# Fitting an antibody to an AlpA family surface

How do you grip a surface where prolines and a leucine sit right beside arginines and a lysine? Nonpolar groups favor being covered, while charged groups need water or a polar partner. That is the problem our antibody Fv faces on a bacterial AlpA family phage regulatory protein.

Here is the target: MTCDSNPAPPADKLLRLPEVLTKVPIGRASWWKGVKDGRYPAAIKLGPRTSTWRASDIDKLIASL

And here is our starting Fv: VH: QVQLVQSGAEVKKPGASVKVSCKAFGYTFTDSFMHWVRQAPGQGLEWVGWIYPGDGLTNYAQKFQGRVTMTRDTSISTAYMELSRLRSDDTAVYYCAREDPEIIRITIWGQGTMVTVSS VL: DIQMTQSPSSVSASVGDRVTIACRASESIDDFLNWYQQRPGKAPQLLIYAASTLHSGVPSRFSGSGSGTDFTLTINSLQPEDFATYYCQQDDSIPITFGGGTKLEIK

Computed backbone of the complex, before any changes:
Amino acid sequence: MTCDSNPAPPADKLLRLPEVLTKVPIGRASWWKGVKDGRYPAAIKLGPRTSTWRASDIDKLIASL
Amino acid sequence: QVQLVQSGAEVKKPGASVKVSCKAFGYTFTDSFMHWVRQAPGQGLEWVGWIYPGDGLTNYAQKFQGRVTMTRDTSISTAYMELSRLRSDDTAVYYCAREDPEIIRITIWGQGTMVTVSS
Amino acid sequence: DIQMTQSPSSVSASVGDRVTIACRASESIDDFLNWYQQRPGKAPQLLIYAASTLHSGVPSRFSGSGSGTDFTLTINSLQPEDFATYYCQQDDSIPITFGGGTKLEIK
Repeated sequence: MTCDSNPAPPADKLLRLPEVLTKVPIGRASWWKGVKDGRYPAAIKLGPRTSTWRASDIDKLIASL
Repeated sequence: QVQLVQSGAEVKKPGASVKVSCKAFGYTFTDSFMHWVRQAPGQGLEWVGWIYPGDGLTNYAQKFQGRVTMTRDTSISTAYMELSRLRSDDTAVYYCAREDPEIIRITIWGQGTMVTVSS
Repeated sequence: DIQMTQSPSSVSASVGDRVTIACRASESIDDFLNWYQQRPGKAPQLLIYAASTLHSGVPSRFSGSGSGTDFTLTINSLQPEDFATYYCQQDDSIPITFGGGTKLEIK
């Protein structure tokens, strides 16, 4: 039996925009507008040109739809 | 000057595969999404998918899932679209198109590659 | 998938005329609507993005309006180079989808 009564959440990792967009099938302009408007998670900046998002926040967003 | 130059026309039999190339000039190839869009003769435009050349990630329209593969070779700034198990209704002009990172919309298109599938 | 419906499918007009082309989305796409021009034998070219923003180098006789589901492209004072096919395109959701096109012909 493979019943897991306490499934571990996926290891949280930081996703770059292309990875996010494989999970959330919308246009890039629509994504950035949603981020700006607070409908999607704010970016985590790893540098001045590197925006990332937590995988768990993306999963939570998808679940809330 | 930004330009996309595609490979030449192809004639194929049903069941075969075709691989179209798209060479990029005048911009940093790895920093822009590349789209593939097709147009059957006398018809409108249909999105096939995108590739991000920086990491090779792809997203395909469901209609093409399992038959299309998009790849790139960053050393020669070239994207590829391969479509397998061709049928006559795959006859179309296939365009590669660059998404402008400033306005985040498709702006520059290749000249198109005619793929004809006939029995 | 978001379906984009253009009307009319074709229109005949004369140089100097004003033409409007309609595009309707099957669900709200906010302002994520773009317009392309395709001349015979050529690839499409971007005219307008975000419903109403004129792309660089596009003549001011082109304008776009609308939001949500109903959008309009207007061409004032048609010129000979404007006889082409026009497509609307949404980029709110994947897959990206295009309208069926409106062919603008010389009367």

Every structure and outcome here is computed, not measured. I call binder residues heavy or light, and numbering runs sequentially along each chain, without an antibody scheme. Each design edits the best one so far, the parent sequence, and is compared with it.

## The light chain and the target's central loop

We begin with light I94D, whose predicted grip on the target is tighter than before. In CDR-L3, the isoleucine packs against target P25 and I26 and makes a backbone hydrogen bond to P25. Aspartate keeps the P25 interactions but gives up I26. Heavy N59 also loses its hydrogen bond to target L21, and light D30 its salt bridge to target K33. Those losses hardly explain a gain, but later models pair light D94 with target R28, so charge may matter. We carry this edit forward.

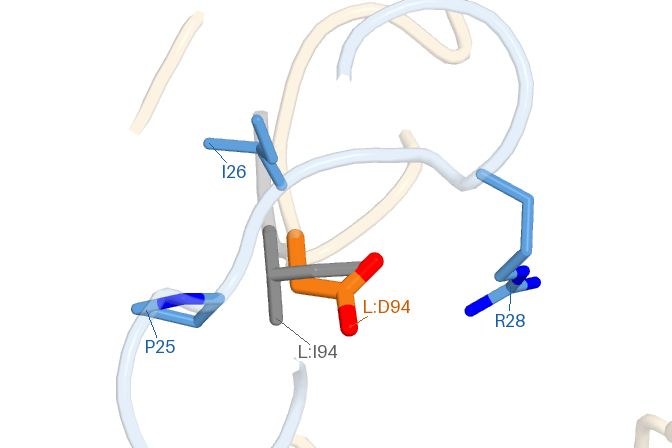
Light I94D near target P25, I26 and R28, with the old side chain gray, the new one orange and the target blue. In every panel, a dashed line is a polar contact in that particular model; the discussion ignores those that don't recur across predictions.

Against the parent sequence, heavy F33I/light D92K likely loses on binding, and by a lot. Heavy F33, in CDR-H1, rests on target P18 and R28, while light D92 hydrogen-bonds to target G27 and S30. The variant cannot be placed reliably, and we cannot divide the blame between its edits.

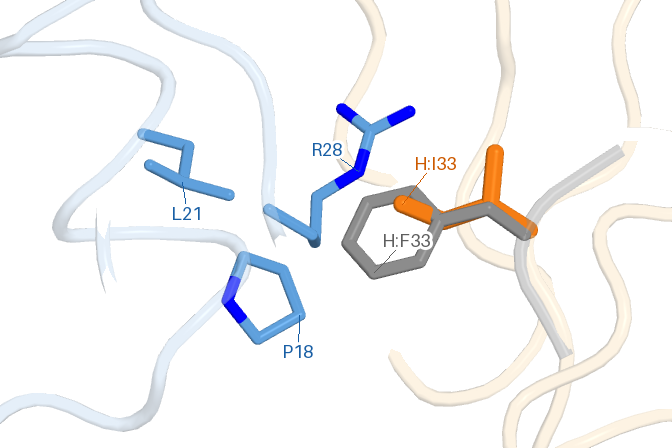
Heavy F33I, overlaid on the parent's pose, with target P18, L21 and R28.

Computed affinity following light D30R/D94F turns out far lower. In the parent, light D30 in CDR-L1 grazes target K33, and light D94 holds target P25. The new contacts are uncertain, but removing both acids and adding an arginine plausibly sits badly with a basic surface.

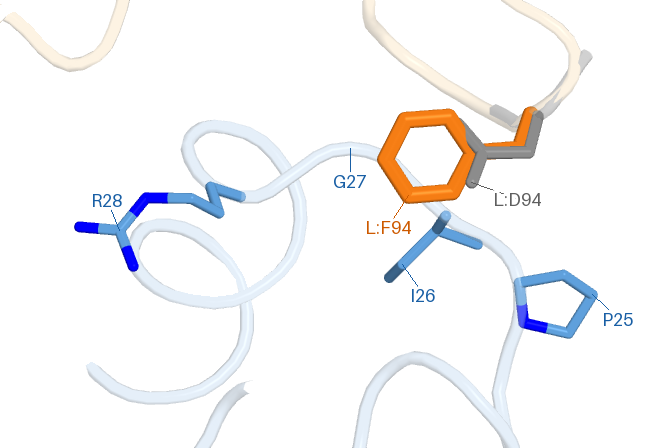
Light D94F with target P25, I26, G27 and R28.

It would seem that light D30S leaves predicted affinity higher. The aspartate only brushes target K33, and serine makes no lasting contact, so the contacts don't explain the improvement. Light S30 joins light D94 in the parent sequence.

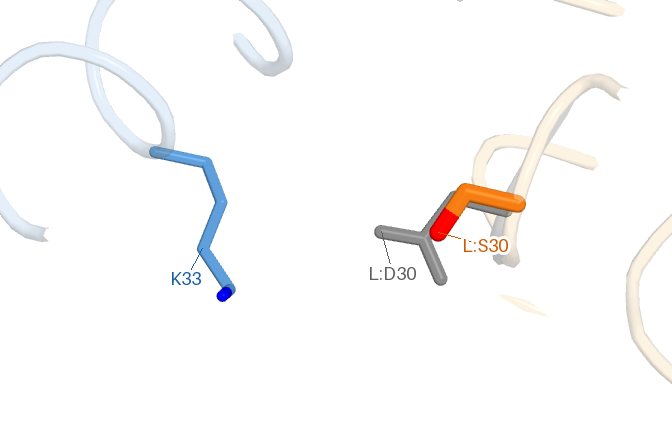
Light D30S with target K33.

## Acids and rings around the site

With heavy D55E/E99W included, we expect the binder to badly underperform the parent sequence. Heavy D55, in CDR-H2, touches target P18 and forms a salt bridge with target R16. Heavy E99, in CDR-H3, lies against target R28 and pairs with its charge. No trustworthy arrangement emerges afterward. I suspect the tryptophan, which trades charge for bulk, though neither edit is tested alone.

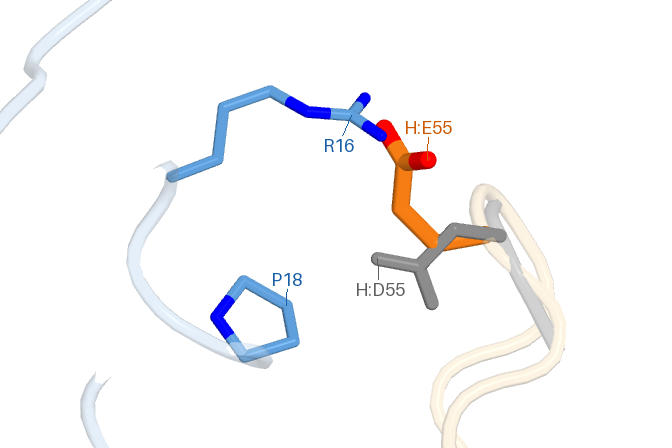
Heavy D55E, overlaid on the parent's pose, with target R16 and P18.

The light D91F variant's modelled grip is much looser. This CDR-L3 aspartate only skims target G27 and S30, yet with phenylalanine the complex has no dependable geometry. Perhaps the ring crowds the interface, or perhaps the acid helps attract this basic site. Sparse contact doesn't make a position free to change.

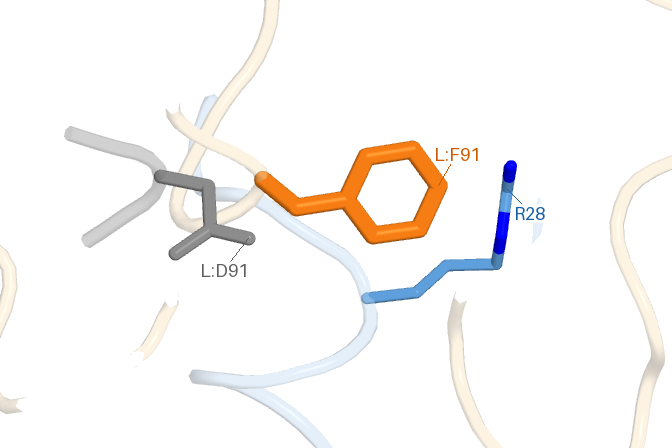
Light D91F with target R28.

Set against the parent sequence, heavy Y52F/light F32R is predicted to lose heavily. Heavy Y52 leans on target P18, and light F32 covers target A29, S30 and K33. Where the replacements sit is unresolved. An arginine near the target's lysine could be repelled, but the missing tyrosine hydroxyl may matter too.

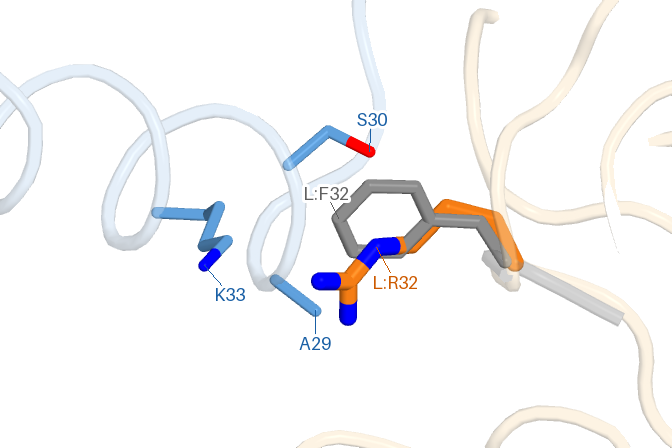
Light F32R with target A29, S30 and K33.

After heavy Y52V, predicted affinity comes out far lower. The CDR-H2 tyrosine meets target P18, whereas the valine variant finds no convincing fit. Aromatic faces pack well against proline rings, and a short, branched side chain probably cannot supply that surface.

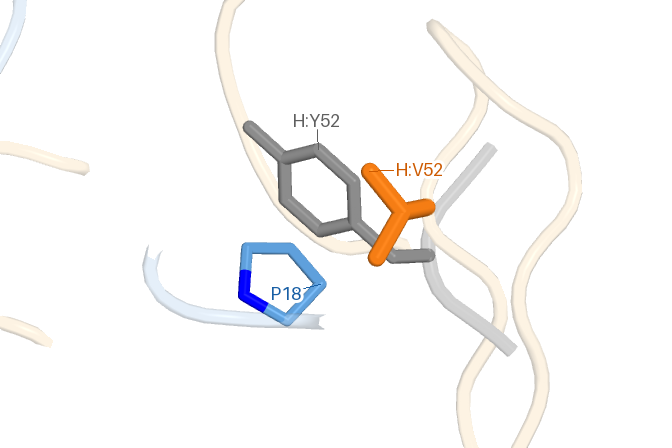
Heavy Y52V with target P18.

Light D92F appears to leave computed affinity much lower. The backbone hydrogen bond to target G27 survives, but the aspartate's bond to target S30 gives way to one involving backbone. A carboxylate can accept a hydrogen bond that a phenyl ring cannot replace, which may account for the loss.

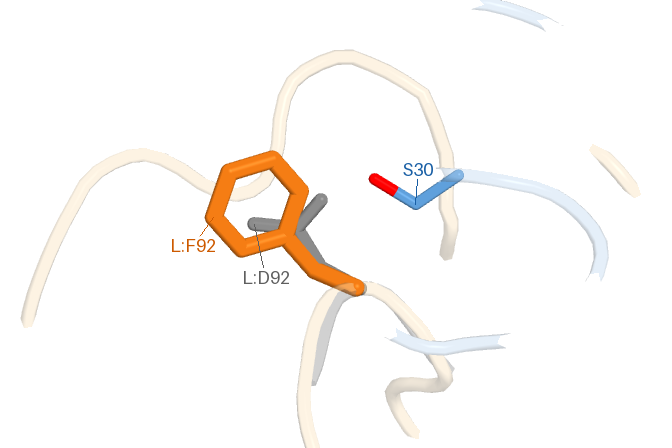
Light D92F with target S30.

## CDR-H2 and the helix at target P18

As long as heavy D55L/L57F is included, the binder is expected to outbind the parent sequence. At heavy 55, leucine trades the salt bridge with target R16 for packing against it, and still touches target P18. At heavy 57, phenylalanine keeps target P18 and E19 and also reaches T22. Broader nonpolar coverage may repay the loss of a salt bridge, which is often worth little when exposed to water. Neither edit gets separate credit, and we carry both forward.

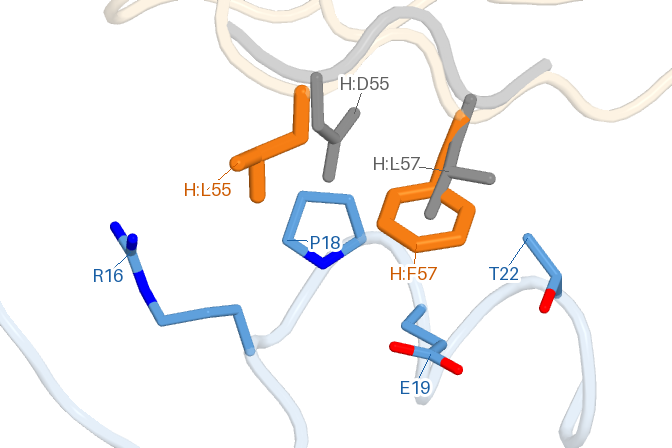
Heavy D55L/L57F with target R16, P18, E19 and T22.

## The stretch from target P25 to K33

The light S93D variant has a looser predicted grip than its parent. Serine and aspartate alike make only glancing contact with target P25, I26 and G27, so the contacts offer no explanation. Possibly the new charge sheds water without finding a partner.

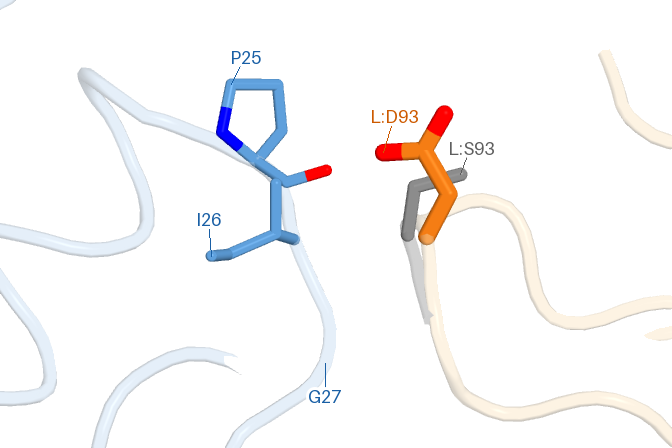
Light S93D with target P25, I26 and G27.

Compared with the parent sequence, light F32Q/D92T likely loses a great deal of binding. Glutamine replaces the ring's packing across target A29, S30 and K33 with a hydrogen bond to S30. Threonine keeps the backbone link to target G27, but its bond to S30 now involves backbone, as with light D92F. Either change could be costly.

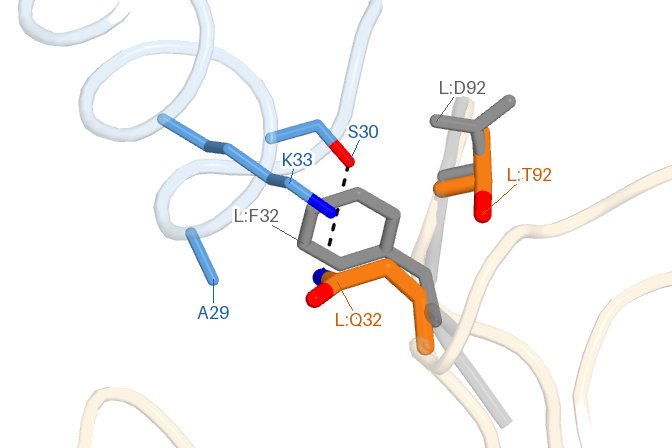
Light F32Q/D92T with target A29, S30 and K33.

Modelled affinity following light F32K/D91T ends up far lower. The ring over target A29, S30 and K33 goes, along with the acid near target G27, and the binder's placement becomes unreliable. Lysine facing lysine is a plausible liability, though this pair cannot establish it.

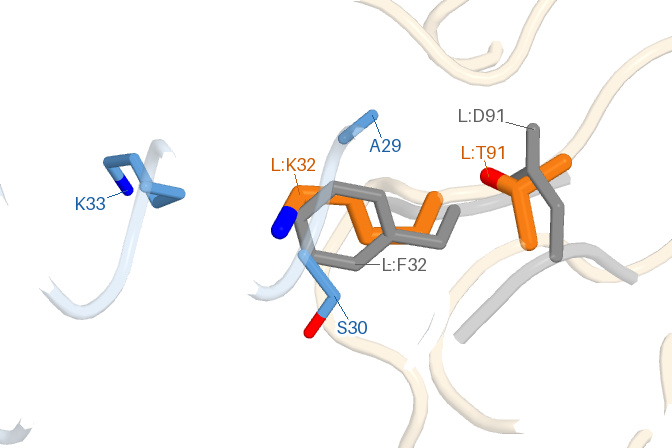
Light F32K/D91T, overlaid on the parent's pose, with target A29, S30 and K33.

It would seem that heavy I104V/light S93G leaves predicted affinity sharply lower. Valine, in CDR-H3, still meets target R28 and A29, and glycine still grazes target P25 through G27. Unchanged partners don't account for such a drop. Thinner packing or a floppier CDR-L3 might, but those are guesses.

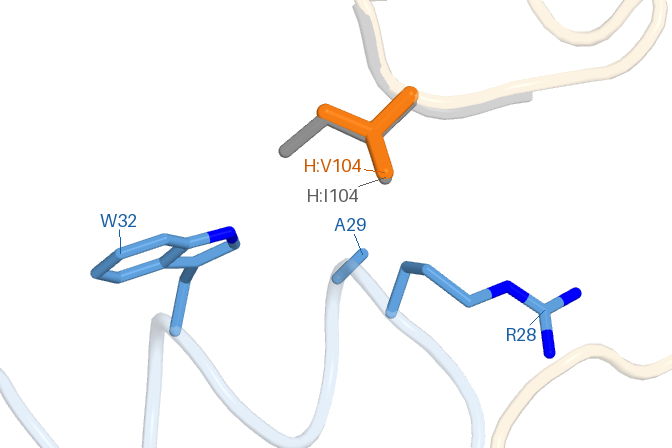
Heavy I104V with target R28, A29 and W32.

## The heavy chain around target L21

With heavy F33W in place, the binder is expected to track the parent sequence closely. Tryptophan retains target P18 and R28 and adds L17, while heavy H35 gains a hydrogen bond to target R28. However, that arginine loses its packing with heavy E99 and its salt bridge with light D94. Gains and losses seem to cancel, and we keep phenylalanine.

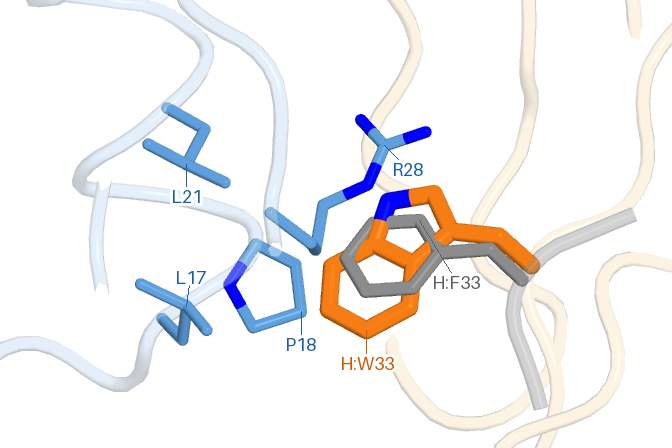
Heavy F33W with target L17, P18, L21 and R28.

The heavy N59M variant's computed grip is about as tight as before. The CDR-H2 asparagine scarcely reaches target L21, while methionine settles against target T22 and P25. Meanwhile, heavy W50 loses its packing on target L21. That looks like an even trade, and the parent sequence stands.

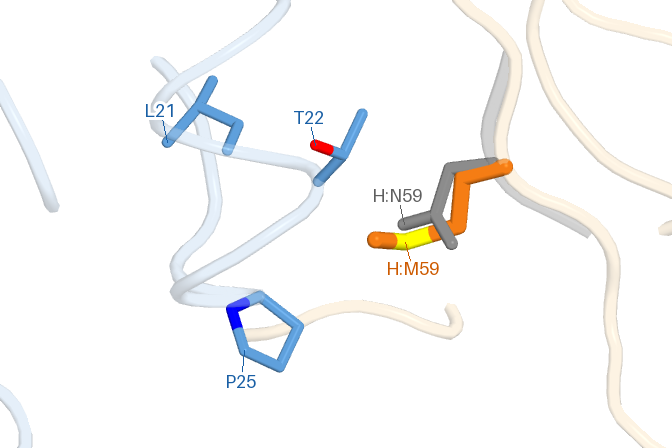
Heavy N59M with target L21, T22 and P25.

Against the parent sequence, heavy F33I is predicted to lose by a wide margin. Phenylalanine spans target P18 and R28, and with isoleucine there is no credible docking. Since tryptophan is tolerated, I infer that this position needs a broad aromatic face. This edit could also explain the earlier result with heavy F33I/light D92K, although that doesn't clear the lysine.

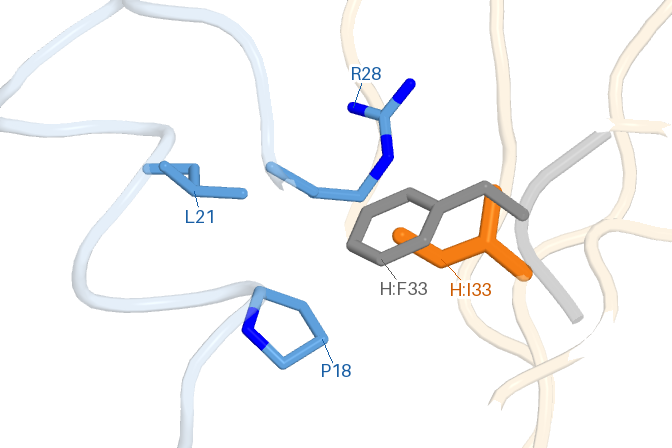
Heavy F33I with target P18, L21 and R28.

## What this surface wants

Our best design combines heavy D55L/L57F with light D30S/I94D. It is predicted to bind far better than the start, with moderate confidence in the modelled interface.

Here is its sequence: VH: QVQLVQSGAEVKKPGASVKVSCKAFGYTFTDSFMHWVRQAPGQGLEWVGWIYPGLGFTNYAQKFQGRVTMTRDTSISTAYMELSRLRSDDTAVYYCAREDPEIIRITIWGQGTMVTVSS VL: DIQMTQSPSSVSASVGDRVTIACRASESISDFLNWYQQRPGKAPQLLIYAASTLHSGVPSRFSGSGSGTDFTLTINSLQPEDFATYYCQQDDSDPITFGGGTKLEIK

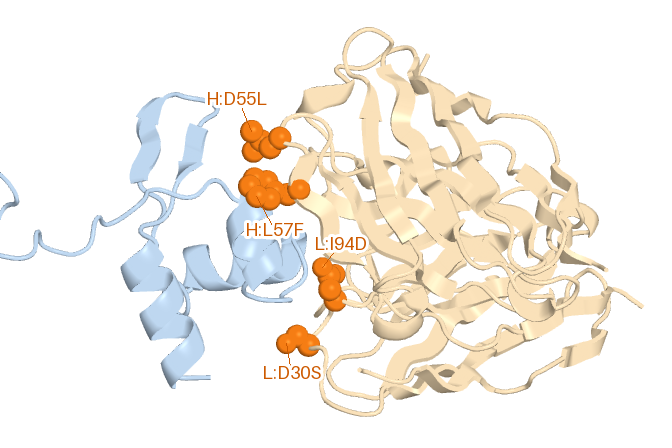
The final complex, with the target pale blue, the binder pale orange and side chains that differ from the start as orange spheres.

The predictions favor aromatic and nonpolar cover around target P18: phenylalanine or tryptophan at heavy 33, with heavy W50, Y52 and the L55/F57 pair. Around target A29, they favor retaining light F32 and heavy I104, though those positions change only alongside other edits.

They also favor acids with specific partners. In the final model, heavy E99 and light D94 pair with target R28, heavy D31 pairs with target R49, and light D92 hydrogen-bonds to target S30. The CDR-L3 backbone holds the target's loop at P25 and G27.

Negative charge is not welcome everywhere, since serine is preferred to aspartate at light 30 and 93. Above all, the predictions favor avoiding small branched residues at heavy 33 and 52, phenylalanine in place of the acids at light 91 and 92, and, more tentatively, new positive charges on the light chain facing this basic site.